# Fitting a nanobody to the loops and helix of a Roadblock domain

The target, a bacterial Roadblock/LAMTOR2 domain-containing protein, offers a chemically mixed site where loops run alongside strands and the start of a helix. Greasy side chains lie among charges and backbone amides. A binder has to cover the former without stranding the latter, because a polar group that gives up water needs a new partner.

Target sequence: MFKESLATLLDNLPGARSATVMGFDGIAIDSVDAADALGDEQSAAVELAAVTTQLRRAAEGLGAGDVQEVTLETERQVTLLRPLTSEYLLAVTLARQGFIGQARYRMRVIAPKLAAELS

Starting nanobody: QVQLVESGGGLVQAGGSLRLSCAASGRIFSRGPMGWFRQAPGKEREFVAVVGGSRSSADYAHSVKGRFTISRDNAKNTVYLQMNSLKPEDTAVYYCAVEWRYGAGGYKEYWGQGTQVTVSS

This is the structural model for those sequences.
């Protein structure tokens, strides 16, 4: 289970909403919501995985190598996506007022640990 | 460069109130989020509150929700923390922080020196 690592990732992170380890098929392996989770948080995992897969295909077509990270910044939130292995990725969602740079750093630091556990 | 100066700390009795201020100086091209953190002796620094740039959206740590209010005056580049119903466990050094945004996706964190808040019982 990845809940402890995901909870640590979100700990004291301004604006944090959720962290999820999921497959590129959109199936979540584990997920943690930050404080004030309202239960019925919609998982857009299938959509996010599909978009990320298309970006990986585009990067391959450009000869640009593997996708390292994707940032989806919308009016109300920011979702950060980081491939962990060929089959799995880490997704973190924050409010627009969150410390997105800190989140990105923490995701980079934890990624090798999560990737090792997924093998 | 950004410099952050906190003020408004002090000694207060339990149940009392304080208002902290954090003035950001320097030229800021991006108005990133600003927040408050605190660190009690022997403990890790913890998140208290954060507020966004031009909108008044805010988030709070569970331990202060309902008692503390963060607000921002963008004309003065100043963030405030109104602390009501203070408890001895709120005793800490309070730090202001900003995540400055620059260029294409660049971020840098700036921190103030801190201001002491002591709540006596």

All structures and outcomes here were computed, and no affinity was measured. Numbering runs sequentially along each chain rather than following an antibody scheme. Every mutation was in the binder, and each mutant was built on and compared with the working design, the best one up to that point.

At the start, the binder's Pro33, Phe37, Val50, Ala97, Glu99 and Glu109 surrounded target Phe99. Binder Glu99 also hydrogen-bonded to the backbone of target Ile100, Gly101 and Gln102, at the start of the helix.

## S57M+D59V+R101Q+Y107I

Predicted affinity decreased sharply with S57M+D59V+R101Q+Y107I. In the binder's CDR3, Arg101 had rested on target Ile100 and Tyr107 on target Gly101, while the two CDR2 residues only grazed the target. The mutant could not be placed reliably, leaving the cause unresolved.

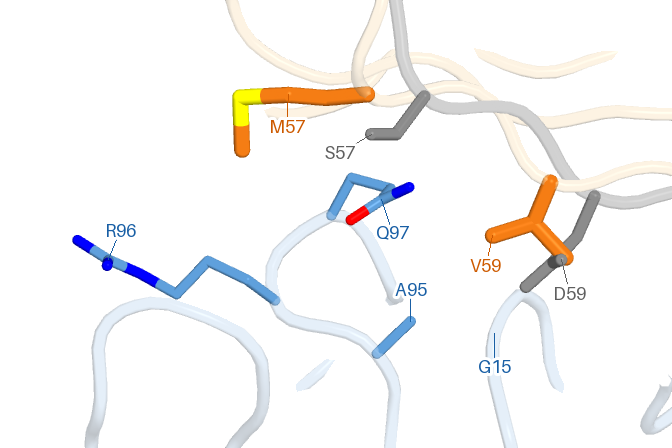
D59V and S57M near target Gly15 and Gln97, with old side chains in gray, new ones in orange and target residues in blue. In every panel, a dashed line is a polar contact in that particular model; the text follows the consensus of the predictions, so the two can differ.

## G32S

G32S raised predicted affinity and became the working design. Neither glycine nor serine at this CDR1 position made a lasting contact with the target. Serine may restrain the loop beside binder Pro33, but the contacts offered no explanation.

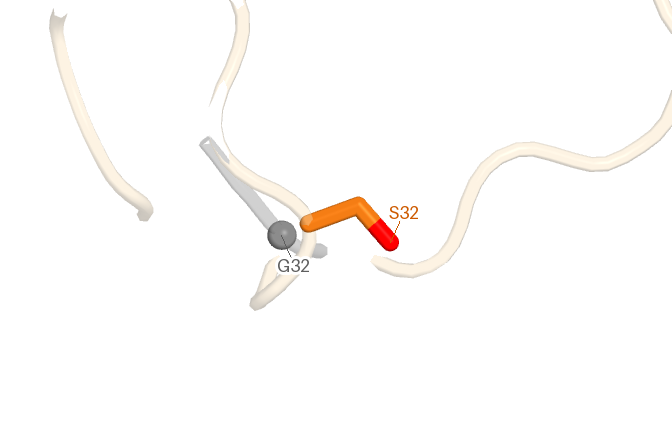
G32S, with no target residue near enough to draw.

## A58T

With A58T, predicted affinity hardly moved, and the mutation was not kept. In CDR2, Thr58 formed a backbone hydrogen bond to target Gln97, which alanine had only brushed. Meanwhile binder Asp59 lost a salt bridge to target Arg17, so the two changes may have cancelled.

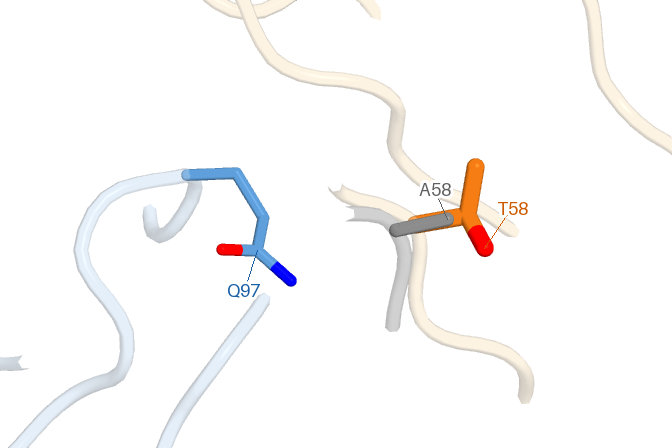
A58T beside target Gln97.

## G105T+K108E

Predicted affinity was higher for G105T+K108E, and both CDR3 mutations were carried forward. Binder Thr105 packed against target Arg104, which glycine had scarcely reached. Position 108 stayed clear of the target with either charge. The added packing is a plausible reason, though neither mutation was tested alone.

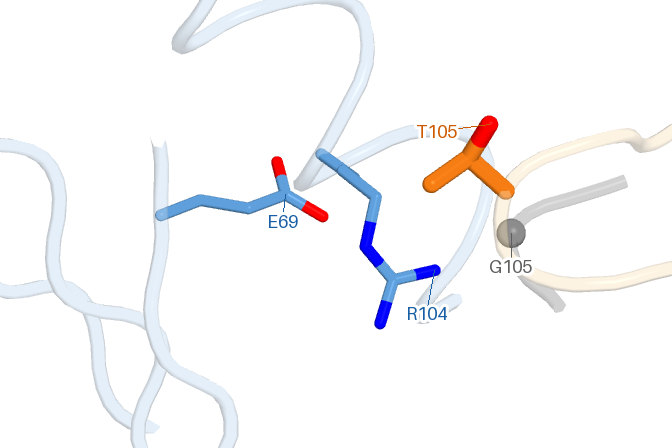
G105T with target Glu69 and Arg104.

## P33F

P33F caused a steep drop in predicted affinity. The CDR1 proline had lain against target Phe99, and the mutant had no dependable pose. A large aromatic ring probably did not fit there, or the loop needed proline's rigidity.

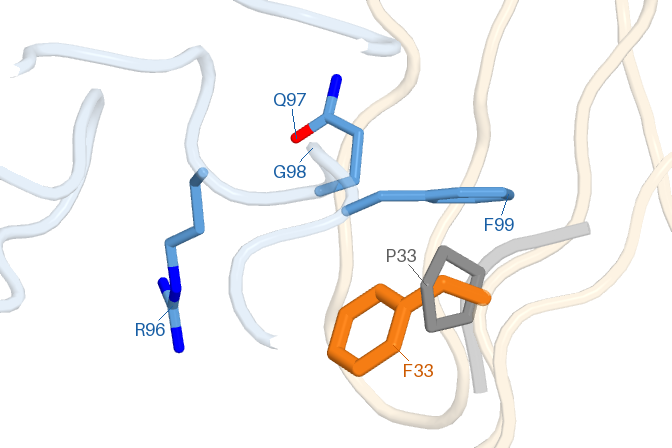
P33F near the target stretch from Arg96 to Phe99.

## I28T

I28T left predicted affinity essentially unchanged and was set aside. This CDR1 position had no steady target partner, whether it held greasy isoleucine or polar threonine.

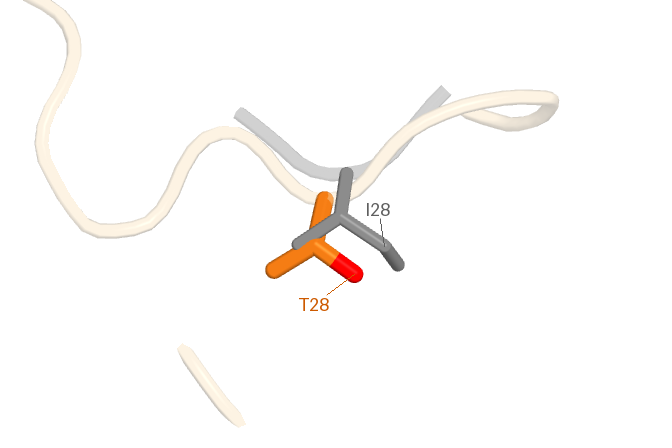
I28T, with no target residue within drawing range.

## V50M+G52A+E99D+Y107H

Predicted affinity was far lower for V50M+G52A+E99D+Y107H. Binder Val50 had packed against target Pro14, Gln97 and Phe99, while binder Glu99 and Tyr107 had engaged the helix and Gly52 had skimmed target Gln97. No trustworthy pose emerged. Crowding in CDR2 and shorter reach in CDR3 were both possible causes.

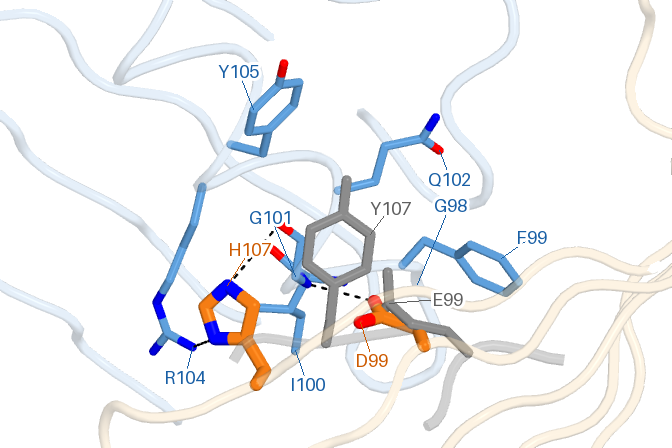
E99D and Y107H beside target Phe99, Ile100, Gly101 and Gln102.

## G52R+E99R

G52R+E99R also lowered predicted affinity greatly. The mutant had no convincing placement. Backbone NH groups at the start of a helix suit a carboxylate like that of binder Glu99, and arginine cannot accept their hydrogen bonds. The bulky new arginine in CDR2 could equally have been responsible.

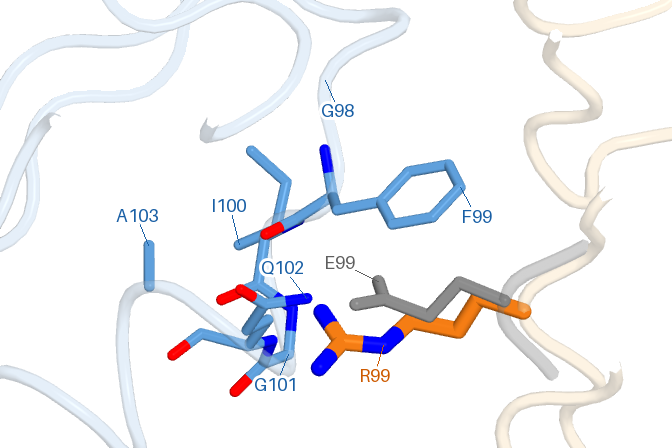
E99R near target Phe99 through Gln102, with the mutant laid onto the earlier design's pose.

## I28T+R55G+A104P+G106D

Predicted affinity increased with I28T+R55G+A104P+G106D, which became the working design. None of the new residues, spread over all three CDRs, touched the target consistently.

The contacts shifted elsewhere. Binder Arg101 left target Ile100 for a salt bridge with target Glu73, and binder Pro33 and Asp59 engaged target Gln97. Binder Tyr107 lost its packing on target Gln102 and Tyr105. Proline may have reshaped CDR3, but no single mutation could be credited.

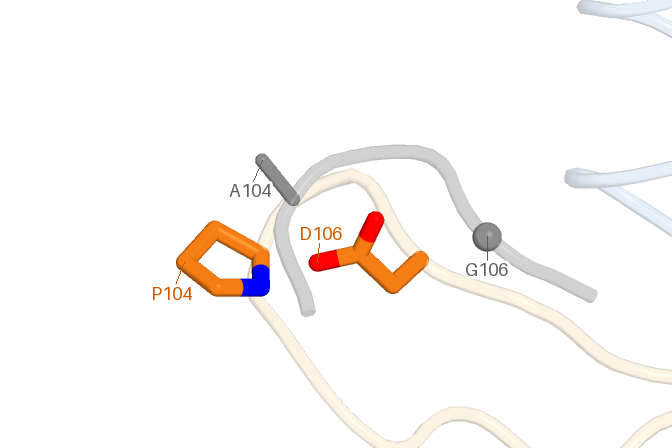
A104P and G106D, with no target residue close enough to show.

## S57G

Predicted affinity stayed about level after S57G, so serine was retained. Both residues made only glancing contact with target Gln97 from CDR2. Binder Asp59 came near the like-charged target Asp36, at no evident net cost.

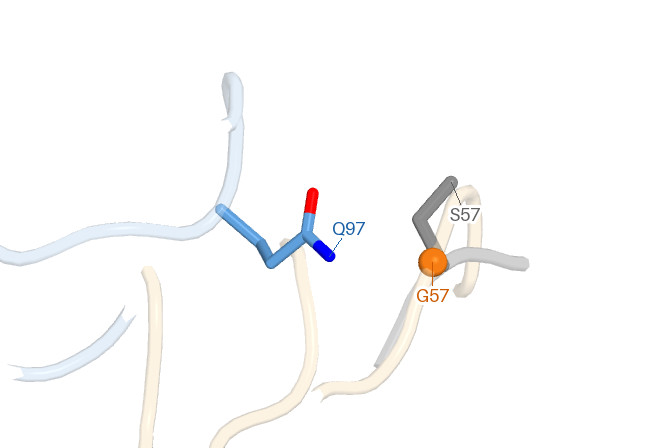
S57G next to target Gln97.

## D59S

D59S made little difference to predicted affinity and was not adopted. Binder Ser59 gave up the salt bridge to target Arg17, kept a hydrogen bond to target Gln97 and added one to target Asp36. A small neutral hydroxyl apparently served this polar patch as well as a charge.

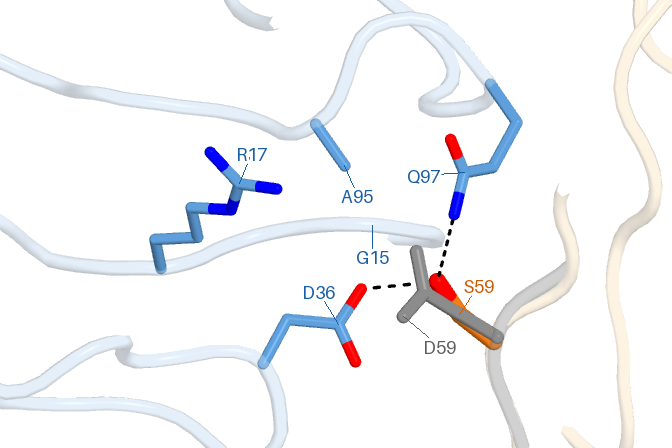
D59S among target Arg17, Asp36 and Gln97.

## G52R

On its own, G52R cut predicted affinity severely. Where glycine had barely met target Gln97, the binder's arginine pressed on that residue and on target Arg96, bringing positive charges together. Binder Thr105 also lost a backbone hydrogen bond to target Arg104. Repulsion and crowding probably outweighed the added contact, and the earlier G52R+E99R result could not be pinned on E99R.

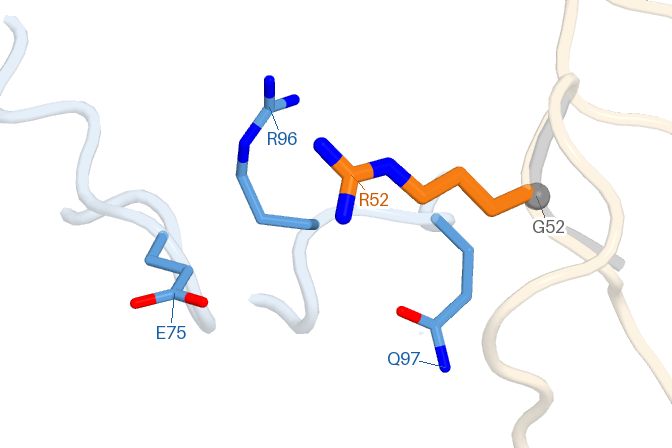
G52R with target Glu75, Arg96 and Gln97.

## A58T+E99D+R101Y+E109D

A58T+E99D+R101Y+E109D gave a much lower predicted affinity. Binder Asp99 preserved the bonds to the helix backbone, and Thr58 again bonded to target Gln97. However, binder Tyr101 traded the Glu73 salt bridge for packing on target Gly101 and Arg104, and the shorter Asp109 lost the hydrogen bond to target Gln102. Binder Asp59 lost its polar partners too. These missing interactions may together explain the drop.

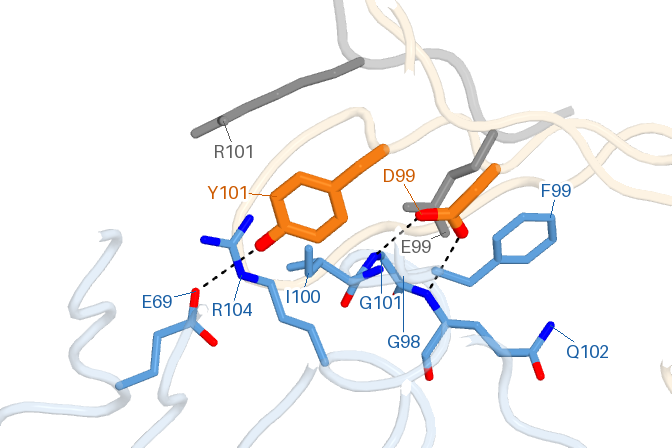
E99D and R101Y near target Phe99, Gly101 and Arg104.

## A97L

Predicted affinity fell a long way with A97L. At the base of CDR3, leucine packed on target Phe99 as alanine had, but binder Phe37 lost contact with that ring. The hydrogen bonds from binder Asp59 and Thr105 also disappeared. The larger side chain seems to have overfilled the pocket and shifted the interface.

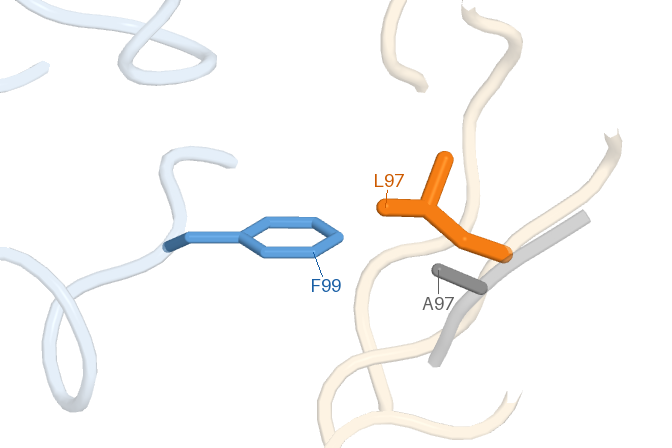
A97L against target Phe99.

## M34V+A58Q+T105W+D106I

For M34V+A58Q+T105W+D106I, predicted affinity decreased. Binder Trp105 kept the backbone bond to target Arg104 but lost threonine's packing. Binder Val34, Gln58 and Ile106 only brushed the target. The lost packing may have mattered, although it was not isolated.

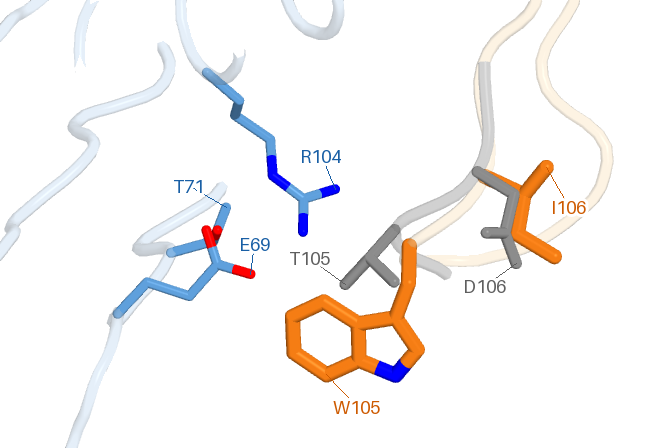
T105W and D106I near target Glu69, Thr71 and Arg104.

## V98I+E109A

V98I+E109A brought a large decrease in predicted affinity. In CDR3, position 98 remained marginal to the interface, while binder Ala109 packed on target Phe99 but could not hydrogen-bond to target Gln102 as glutamate had. Binder Phe37 also slipped off target Phe99. The missing carboxylate is the likelier cause, though isoleucine may have contributed.

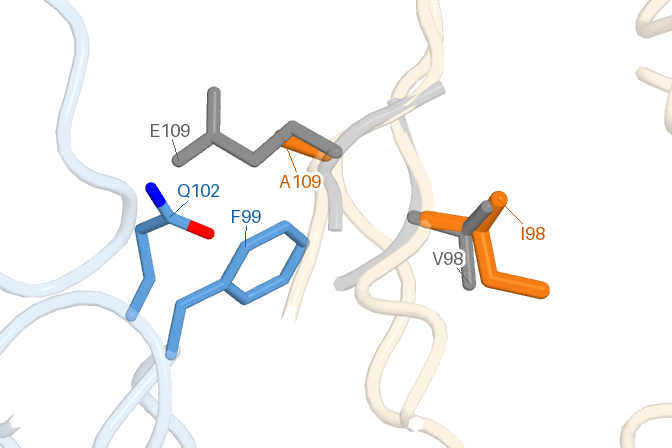
E109A and V98I beside target Phe99 and Gln102, with the old binder laid onto the new pose.

## R101E+D106N+Y107R+E109P

Predicted affinity was much lower with R101E+D106N+Y107R+E109P. In CDR3, Glu101 lost the salt bridge to target Glu73, Arg107 lost tyrosine's packing on target Ile100 and Gly101, and Pro109 touched target Gln102 without a hydrogen bond. A new bond from binder Asn106 to target Arg108 apparently could not compensate.

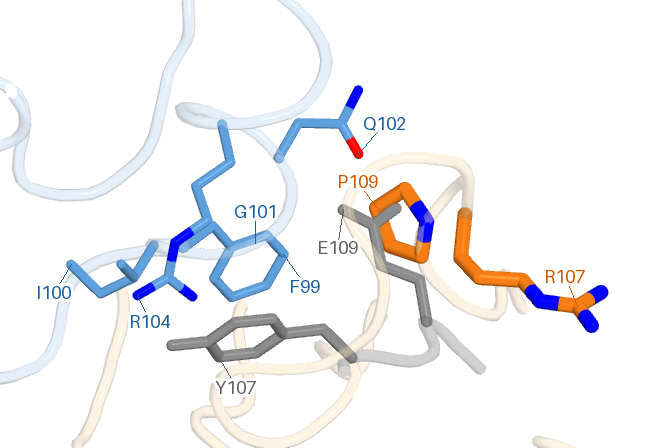
E109P and Y107R along target Phe99, Ile100, Gly101, Gln102 and Arg104.

## What this target wants from a binder

The best design overall carried I28T+G32S+R55G+A104P+G105T+G106D+K108E. Its predicted affinity was far higher than the starting nanobody's, with a confidently modelled interface. Of the new residues, only Thr105 held steady contact with the target.

Final design: QVQLVESGGGLVQAGGSLRLSCAASGRTFSRSPMGWFRQAPGKEREFVAVVGGSGSSADYAHSVKGRFTISRDNAKNTVYLQMNSLKPEDTAVYYCAVEWRYGPTDYEEYWGQGTQVTVSS

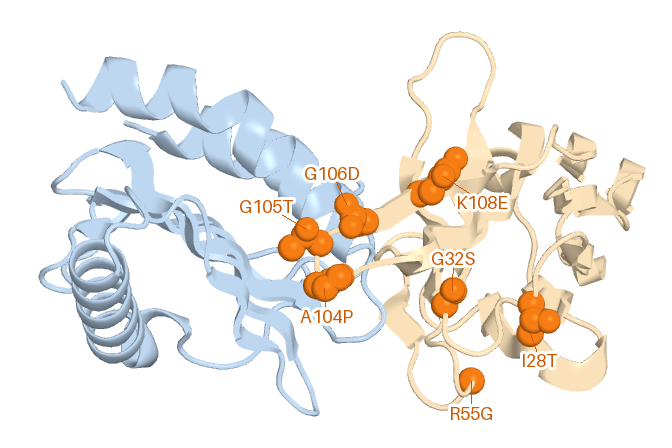
The final complex, with the target in pale blue, the binder in pale orange and side chains that differ from the start as orange spheres.

The predictions favor a snug hydrophobic pocket for target Phe99, lined by binder Pro33, Phe37, Val50 and Ala97. In the framework, binder Phe47 covered target Asn12 and Pro14, and Lys65 paired with target Asp36, though neither was varied.

Around that pocket, they favor a carboxylate at binder position 99 for the helix backbone, Glu109 to reach target Gln102, and Arg101 opposite target Glu73. Binder Tyr107 suited target Ile100 and Gly101, and compact Thr105 suited target Arg104. These preferences rest on combined mutations and are less certain. Binder position 59 accepted either aspartate or serine.

The clearest things to avoid, according to the predictions, are extra bulk at binder positions 33 and 97 and a large positive side chain at binder position 52, facing target Arg96.